The target is 3-hydroxybutyryl-CoA dehydrogenase: MGPFELNDAVGIDIGFNVFKTLYEGYKDPKFRPPLLMEKMVQAGDLGKKTGKGWYDYTSGEKKPRKDLNL

The starting nanobody, numbered sequentially along its chain, is: QVQLQESGGGLVQPGGSLRLSCAASGFTGYPLGAGWFRQAPGKEREFVAASIPLVGITNYADSVKGRFTISTDNAKNTVYLQMNSLNSGDTAVYYCAAQKKFSIHPDDERKYDYWGQGTQVTVSS

Here is the predicted structure of the unmutated complex.
Amino acid sequence: MGPFELNDAVGIDIGFNVFKTLYEGYKDPKFRPPLLMEKMVQAGDLGKKTGKGWYDYTSGEKKPRKDLNL
Amino acid sequence: QVQLQESGGGLVQPGGSLRLSCAASGFTGYPLGAGWFRQAPGKEREFVAASIPLVGITNYADSVKGRFTISTDNAKNTVYLQMNSLNSGDTAVYYCAAQKKFSIHPDDERKYDYWGQGTQVTVSS
Repeated sequence: MGPFELNDAVGIDIGFNVFKTLYEGYKDPKFRPPLLMEKMVQAGDLGKKTGKGWYDYTSGEKKPRKDLNL
Repeated sequence: QVQLQESGGGLVQPGGSLRLSCAASGFTGYPLGAGWFRQAPGKEREFVAASIPLVGITNYADSVKGRFTISTDNAKNTVYLQMNSLNSGDTAVYYCAAQKKFSIHPDDERKYDYWGQGTQVTVSS
């Protein structure tokens, strides 16, 4: 299971908060949440639980998202 | 009911290797962070290693860096500790621990909500 698939399973909102907490605690730029992750949270694309995250699960299978510039 | 179960402990000669496993059950998801702690007879429990798989972070106590490797199998909700080049100072009961609420201090045992019963590792002649 890759890092994007894990993030979808856990929840993108949860992953975003983990990055923010690390960034705020350490002030290290490597922990800054990716902009796309923030945009996905704002759009409600929170992973498997919502049907879309880094991947598309709406078919019942993990599929690439064609509407992301990845 | 969340439960953590360690396995893989035992008796090993100096310079040897062991792989500890920690199987998590009762979770409906993935733990945000997992760690290993150890306690030698007559000593305080000490941090060994921690992993935050979601962000790809691992941390190690100075005494085990380069010899121990923490890893996870997120599909099985299992955390491993590969221990190489063991010496007598590594003799201890090893505890697996997991965070319910994320913390930036993986070496702080007070930030771990779930604990296993421990598995004995003995390094002896």

Every structure here, and every gain, loss or tie, is a computational estimate rather than a measurement.

## Position 102

What happens when phenylalanine 102 in the binder's CDR3 is mutated to leucine?

Result: The predicted effect is neutral, so the starting design remains the baseline. Neither version can be placed reliably on the target, leaving no contacts to compare.

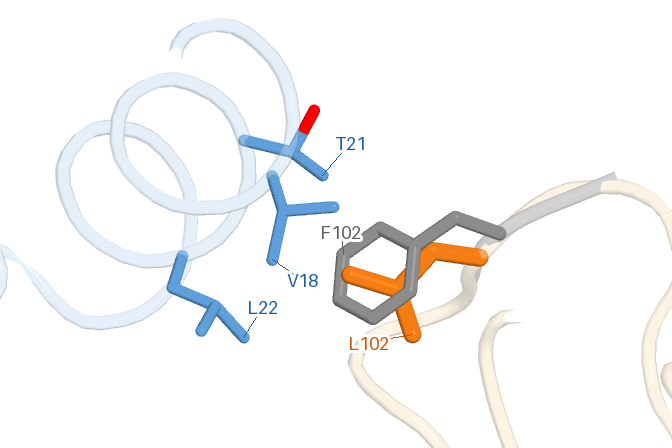
Phenylalanine 102 to leucine near target Val18, Thr21 and Leu22, with the old side chain gray, the new one orange and target residues blue. In every panel, a dashed line is a polar contact in that particular model; only those that persist from model to model count as bonds in the text.

## Position 55

How does mutating valine 55 to proline in CDR2 fare?

Result: The mutant ranks lower and is dropped. Proline restricts the backbone, which may not suit this loop, but both placements are too uncertain for contacts to explain the loss.

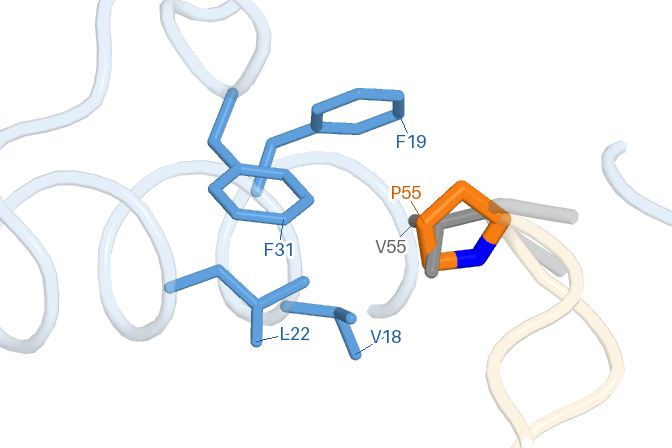
Valine 55 to proline, with target Val18, Phe19, Leu22 and Phe31.

## Position 57

What about isoleucine 57 to glutamine, also in CDR2?

Result: This is a predicted gain and becomes the baseline. The previously uncertain binder now has a well-defined placement, with Gln57 hydrogen bonding to target Lys30 and resting against Phe31. The amide probably helps by giving the lysine a polar partner, which isoleucine cannot do.

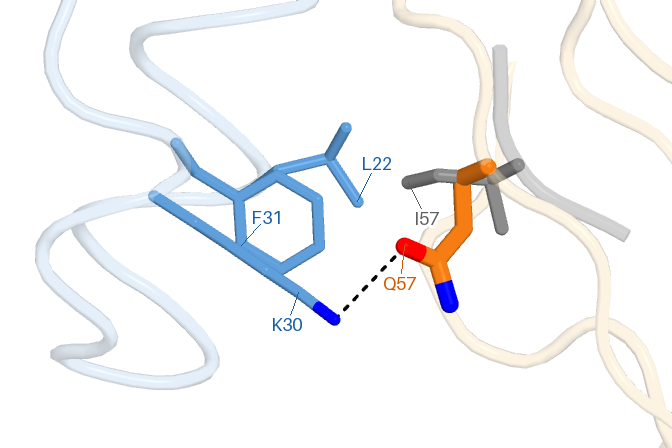
Isoleucine 57 to glutamine, with target Leu22, Lys30 and Phe31.

## Positions 54 and 55

Does it matter if CDR2 takes leucine 54 to isoleucine and valine 55 to isoleucine?

Result: The calculation strongly disfavors the pair, and the baseline stands. Leu54 lies against target Leu6, Asn7 and Val10, and Val55 against Phe19 and Leu22, whereas the mutant has no reliable placement. All these side chains are hydrophobic, so shape may matter, though neither mutation can be singled out.

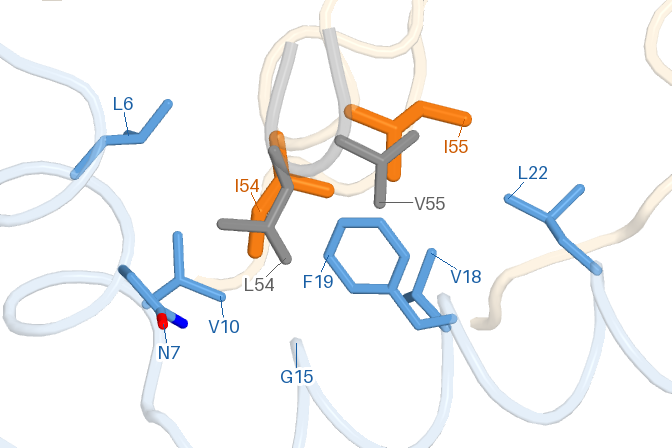
Leucine 54 and valine 55 to isoleucine, with target residues including Leu6, Asn7, Val10, Phe19 and Leu22.

## Positions 52 and 57

What follows from isoleucine 52 to leucine together with glutamine 57 to leucine?

Result: The predicted effect is negative, and neither is kept. In the baseline, Ile52 touches target Leu22 and Gln57 bonds to Lys30; the mutant's position is uncertain. Leucine cannot supply that hydrogen bond, a plausible cause, although reshaping residue 52 may contribute.

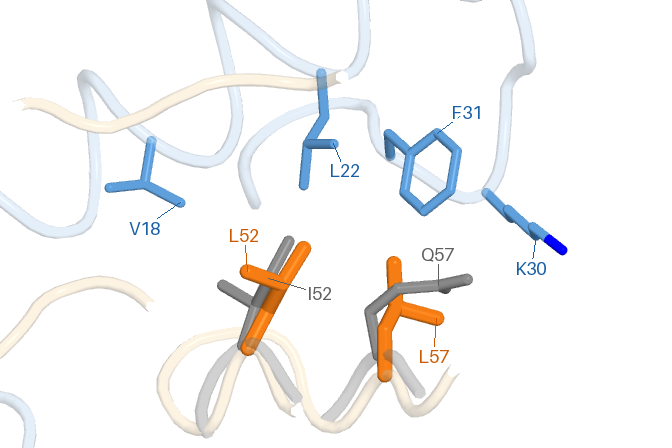
Isoleucine 52 and glutamine 57 to leucine, with target Val18, Leu22, Lys30 and Phe31.

## Positions 30 and 104

How does tyrosine 30 to aspartate in CDR1, with isoleucine 104 to phenylalanine in CDR3, compare?

Result: It ranks far lower, cannot be placed confidently and is discarded. Binder Tyr30 covers target Met1, Leu6, Ala9 and Val10, a nonpolar patch ill-suited to a charge. Ile104 meets target Thr21, Leu22, Gly25 and Tyr26, with a backbone hydrogen bond to Tyr26, and a ring might crowd that site. Either mutation could be responsible.

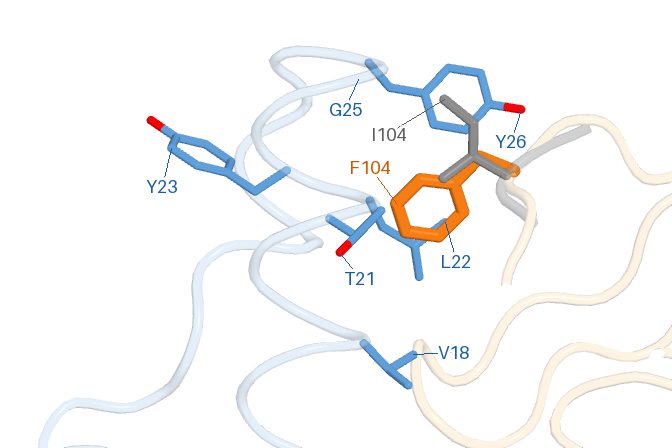
Isoleucine 104 to phenylalanine, overlaid on the baseline's pose, with target residues including Thr21, Leu22, Gly25 and Tyr26.

## Position 106

What does proline 106 to tyrosine do in CDR3?

Result: The calculation favors it, and Tyr106 joins the baseline. Both old and new residues only graze target Tyr26, so the contacts do not explain the gain.

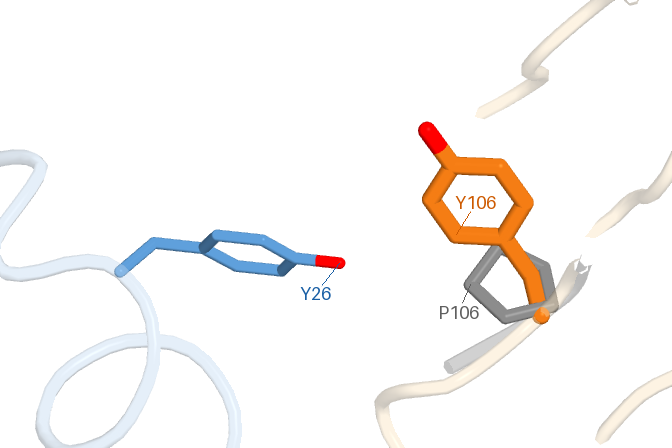
Proline 106 to tyrosine, with target Tyr26.

## Positions 31, 104 and 107

What if CDR1 takes proline 31 to phenylalanine, while CDR3 takes isoleucine 104 to leucine and aspartate 107 to arginine?

Result: The mutant ranks higher, and all three carry forward. Binder residues 31 and 107 make no lasting target contact before or after. Leu104 keeps target Thr21, Tyr26 and the backbone hydrogen bond but gives up Leu22 and Gly25. These contacts neither explain the gain nor show which mutation supplies it.

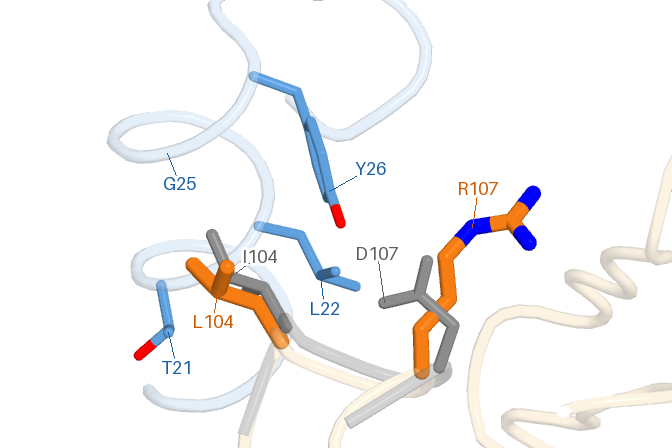
Isoleucine 104 to leucine and aspartate 107 to arginine, with target Thr21, Leu22, Gly25 and Tyr26.

## Positions 34 and 57

How do alanine 34 to leucine in CDR1 and glutamine 57 to aspartate fare together?

Result: The pair is computed to be favorable and enters the baseline. Asp57 stays against target Phe31 and replaces the hydrogen bond to Lys30 with a salt bridge, while residue 34 has no steady target contact in either form. Elsewhere, binder Tyr106 settles against target Tyr26, and binder Leu32 leaves target Ile14. Charge pairing is a likely reason, though Leu34 may share the credit.

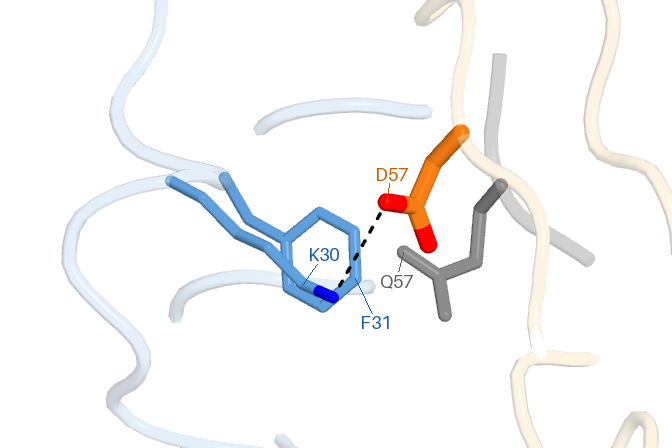
Glutamine 57 to aspartate, with target Lys30 and Phe31.

## Position 102 again

What comes of phenylalanine 102 to tryptophan?

Result: The predicted effect is positive, and Trp102 is adopted. Both rings lie against Val18, Thr21 and Leu22 on a target helix, and the larger may cover them more fully. Leucine's earlier tie, on a binder without a settled position, says little about size here.

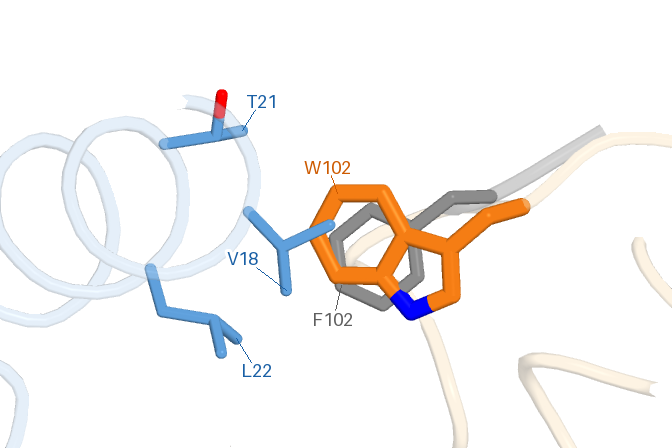
Phenylalanine 102 to tryptophan, with target Val18, Thr21 and Leu22.

## Positions 53, 104 and 106

What is the effect of proline 53 to valine in CDR2, leucine 104 to isoleucine and tyrosine 106 to leucine?

Result: This is a large predicted loss, so the baseline holds. Pro53 brushes target Pro3 and Leu6, but valine brushes only Leu6. Ile104 trades target Thr21 for Leu22 and still touches Tyr26, without the backbone hydrogen bond, while Leu106 loses hold of Tyr26. Binder Leu54 also loses a backbone hydrogen bond to target Asn7, and binder Asp57 its close fit against Lys30. The damage is too widespread to assign to one mutation.

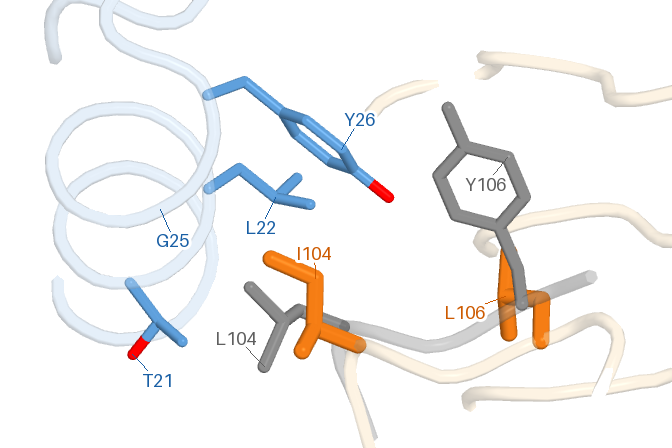
Leucine 104 to isoleucine and tyrosine 106 to leucine, with target Thr21, Leu22, Gly25 and Tyr26.

## Position 54

How does leucine 54 to phenylalanine rank?

Result: It ranks far lower and is set aside. The ring keeps target Asn7 and Val10 and reaches Gly15, but loses Leu6 and the backbone hydrogen bond to Asn7. Binder Asp57 also fits less closely against Lys30, suggesting that a shape other than leucine's displaces CDR2.

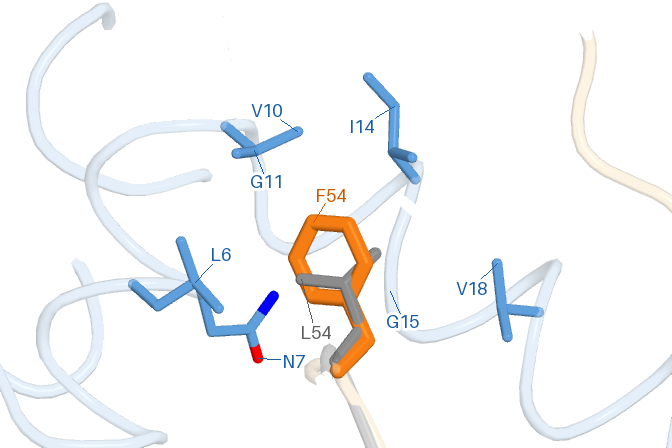
Leucine 54 to phenylalanine, with target residues including Leu6, Asn7, Val10 and Gly15.

## Position 106 again

What happens with tyrosine 106 to tryptophan?

Result: The mutation is computed to be unfavorable, so tyrosine stays. Trp106 keeps target Tyr26 and adds Leu22, but binder Leu104 loses target Thr21. The larger ring may win its new contact at its neighbor's expense.

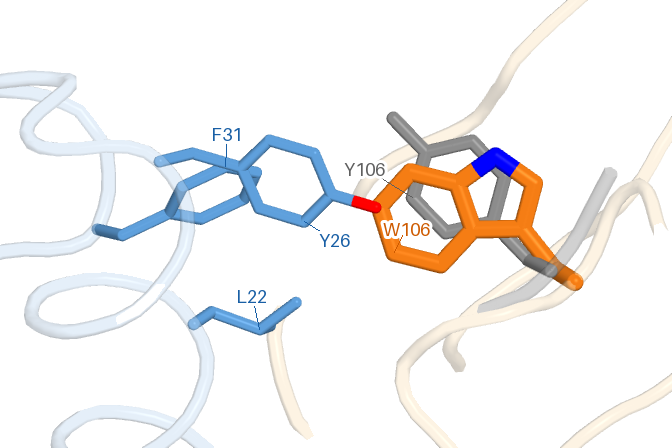
Tyrosine 106 to tryptophan, with target Leu22, Tyr26 and Phe31.

## Positions 55 and 106

What about valine 55 to tryptophan combined with tyrosine 106 to leucine?

Result: The predicted effect is strongly negative, and both are rejected. In the baseline, Val55 nestles among target Phe19, Leu22 and Phe31, and Tyr106 meets Tyr26; the mutant has no dependable placement. Crowding at 55 and removing the ring at 106 are both possible causes.

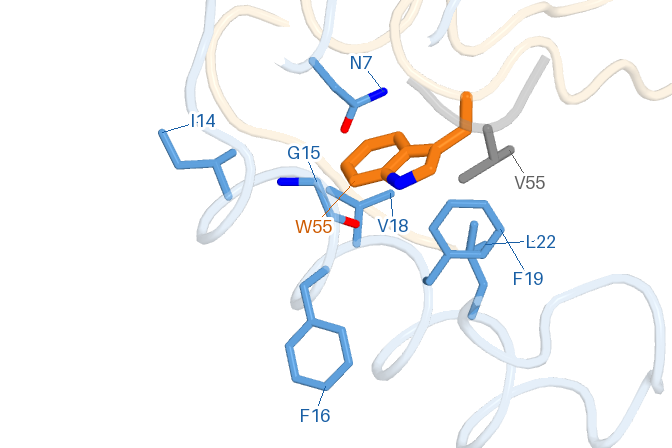
Valine 55 to tryptophan, overlaid on the baseline's pose, with target residues including Val18, Phe19 and Leu22.

## Position 55 again

How does valine 55 to phenylalanine fare alone?

Result: It is strongly disfavored by the calculation, and valine stays. The ring retains target Phe19 and Phe31 but swaps Leu22 for Lys30, while binder Asp57 loses its close fit against that lysine. Together with the proline, isoleucine and tryptophan mutants, this suggests a site closely matched to valine's size and shape.

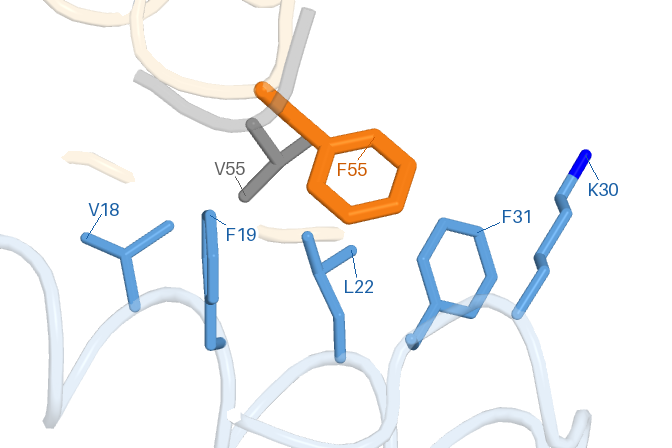
Valine 55 to phenylalanine, with target Val18, Phe19, Leu22, Lys30 and Phe31.

## Position 57 again

What does aspartate 57 to isoleucine, the starting residue, do?

Result: The predicted loss is large, and Asp57 remains. Isoleucine still touches target Phe31 but loses all contact with Lys30, including the salt bridge. Binder Leu54 gains target Ile14 and Gly15, and binder Val55 gains Val18, yet these apparently cannot compensate. As with glutamine and leucine, the outcome seems to follow whether Lys30 has a polar partner.

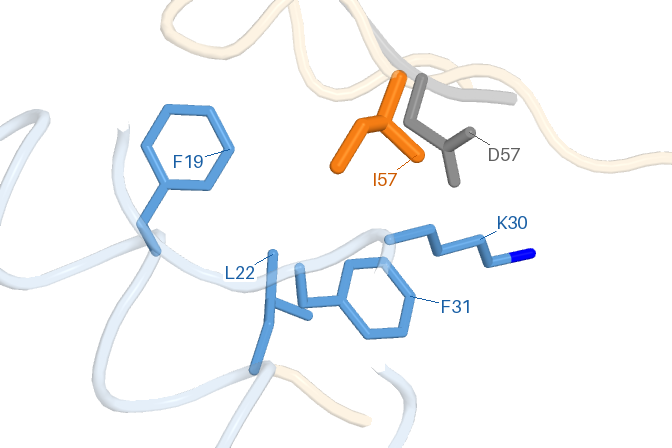
Aspartate 57 to isoleucine, with target Phe19, Leu22, Lys30 and Phe31.

## What the target wants

The best design is the baseline that gained Trp102, and it also carries Phe31, Leu34, Asp57, Leu104, Tyr106 and Arg107. It ranks far above the start and has a confidently predicted interface.

Its sequence is: QVQLQESGGGLVQPGGSLRLSCAASGFTGYFLGLGWFRQAPGKEREFVAASIPLVGDTNYADSVKGRFTISTDNAKNTVYLQMNSLNSGDTAVYYCAAQKKWSLHYRDERKYDYWGQGTQVTVSS

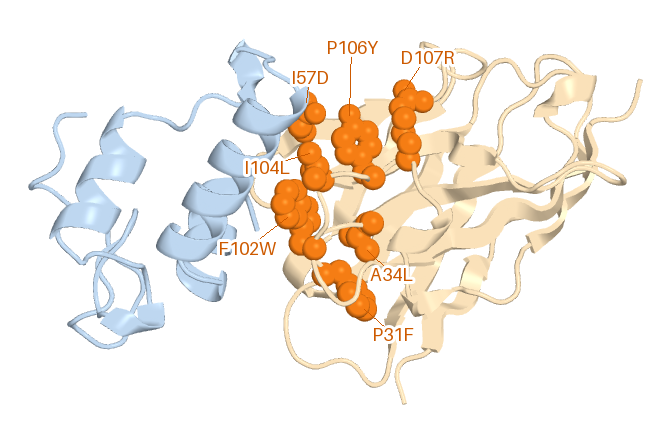
The final complex, with the target pale blue, the binder pale orange and side chains that differ from the start as orange spheres.

The predictions favor a binder that covers the target's largely hydrophobic helical surface and pairs a charge with Lys30. In CDR2, that means aspartate at 57, valine at 55 among target Phe19, Leu22 and Phe31, and leucine at 54, its backbone bonded to target Asn7. In CDR3, they favor tryptophan at 102 over target Val18, Thr21 and Leu22, and tyrosine at 106 against Tyr26. Leucine at 104 holds a backbone bond to that same tyrosine, though its benefit is never isolated.

Binder Tyr30 covers the nonpolar patch around target Leu6 and Val10. Binder Leu32, Ile52 and framework Asn74 complete the interface at target Val10, Leu22 and Leu6, respectively. None of these four is mutated alone, so their requirements are less certain.

The calculations argue against a hydrophobic residue at 57, aromatic rings at 54 or 55, proline at 55 and tryptophan at 106. Extra bulk is favored at 102, but elsewhere new contacts do not make up for disturbing the Lys30 pairing or a neighbor's fit.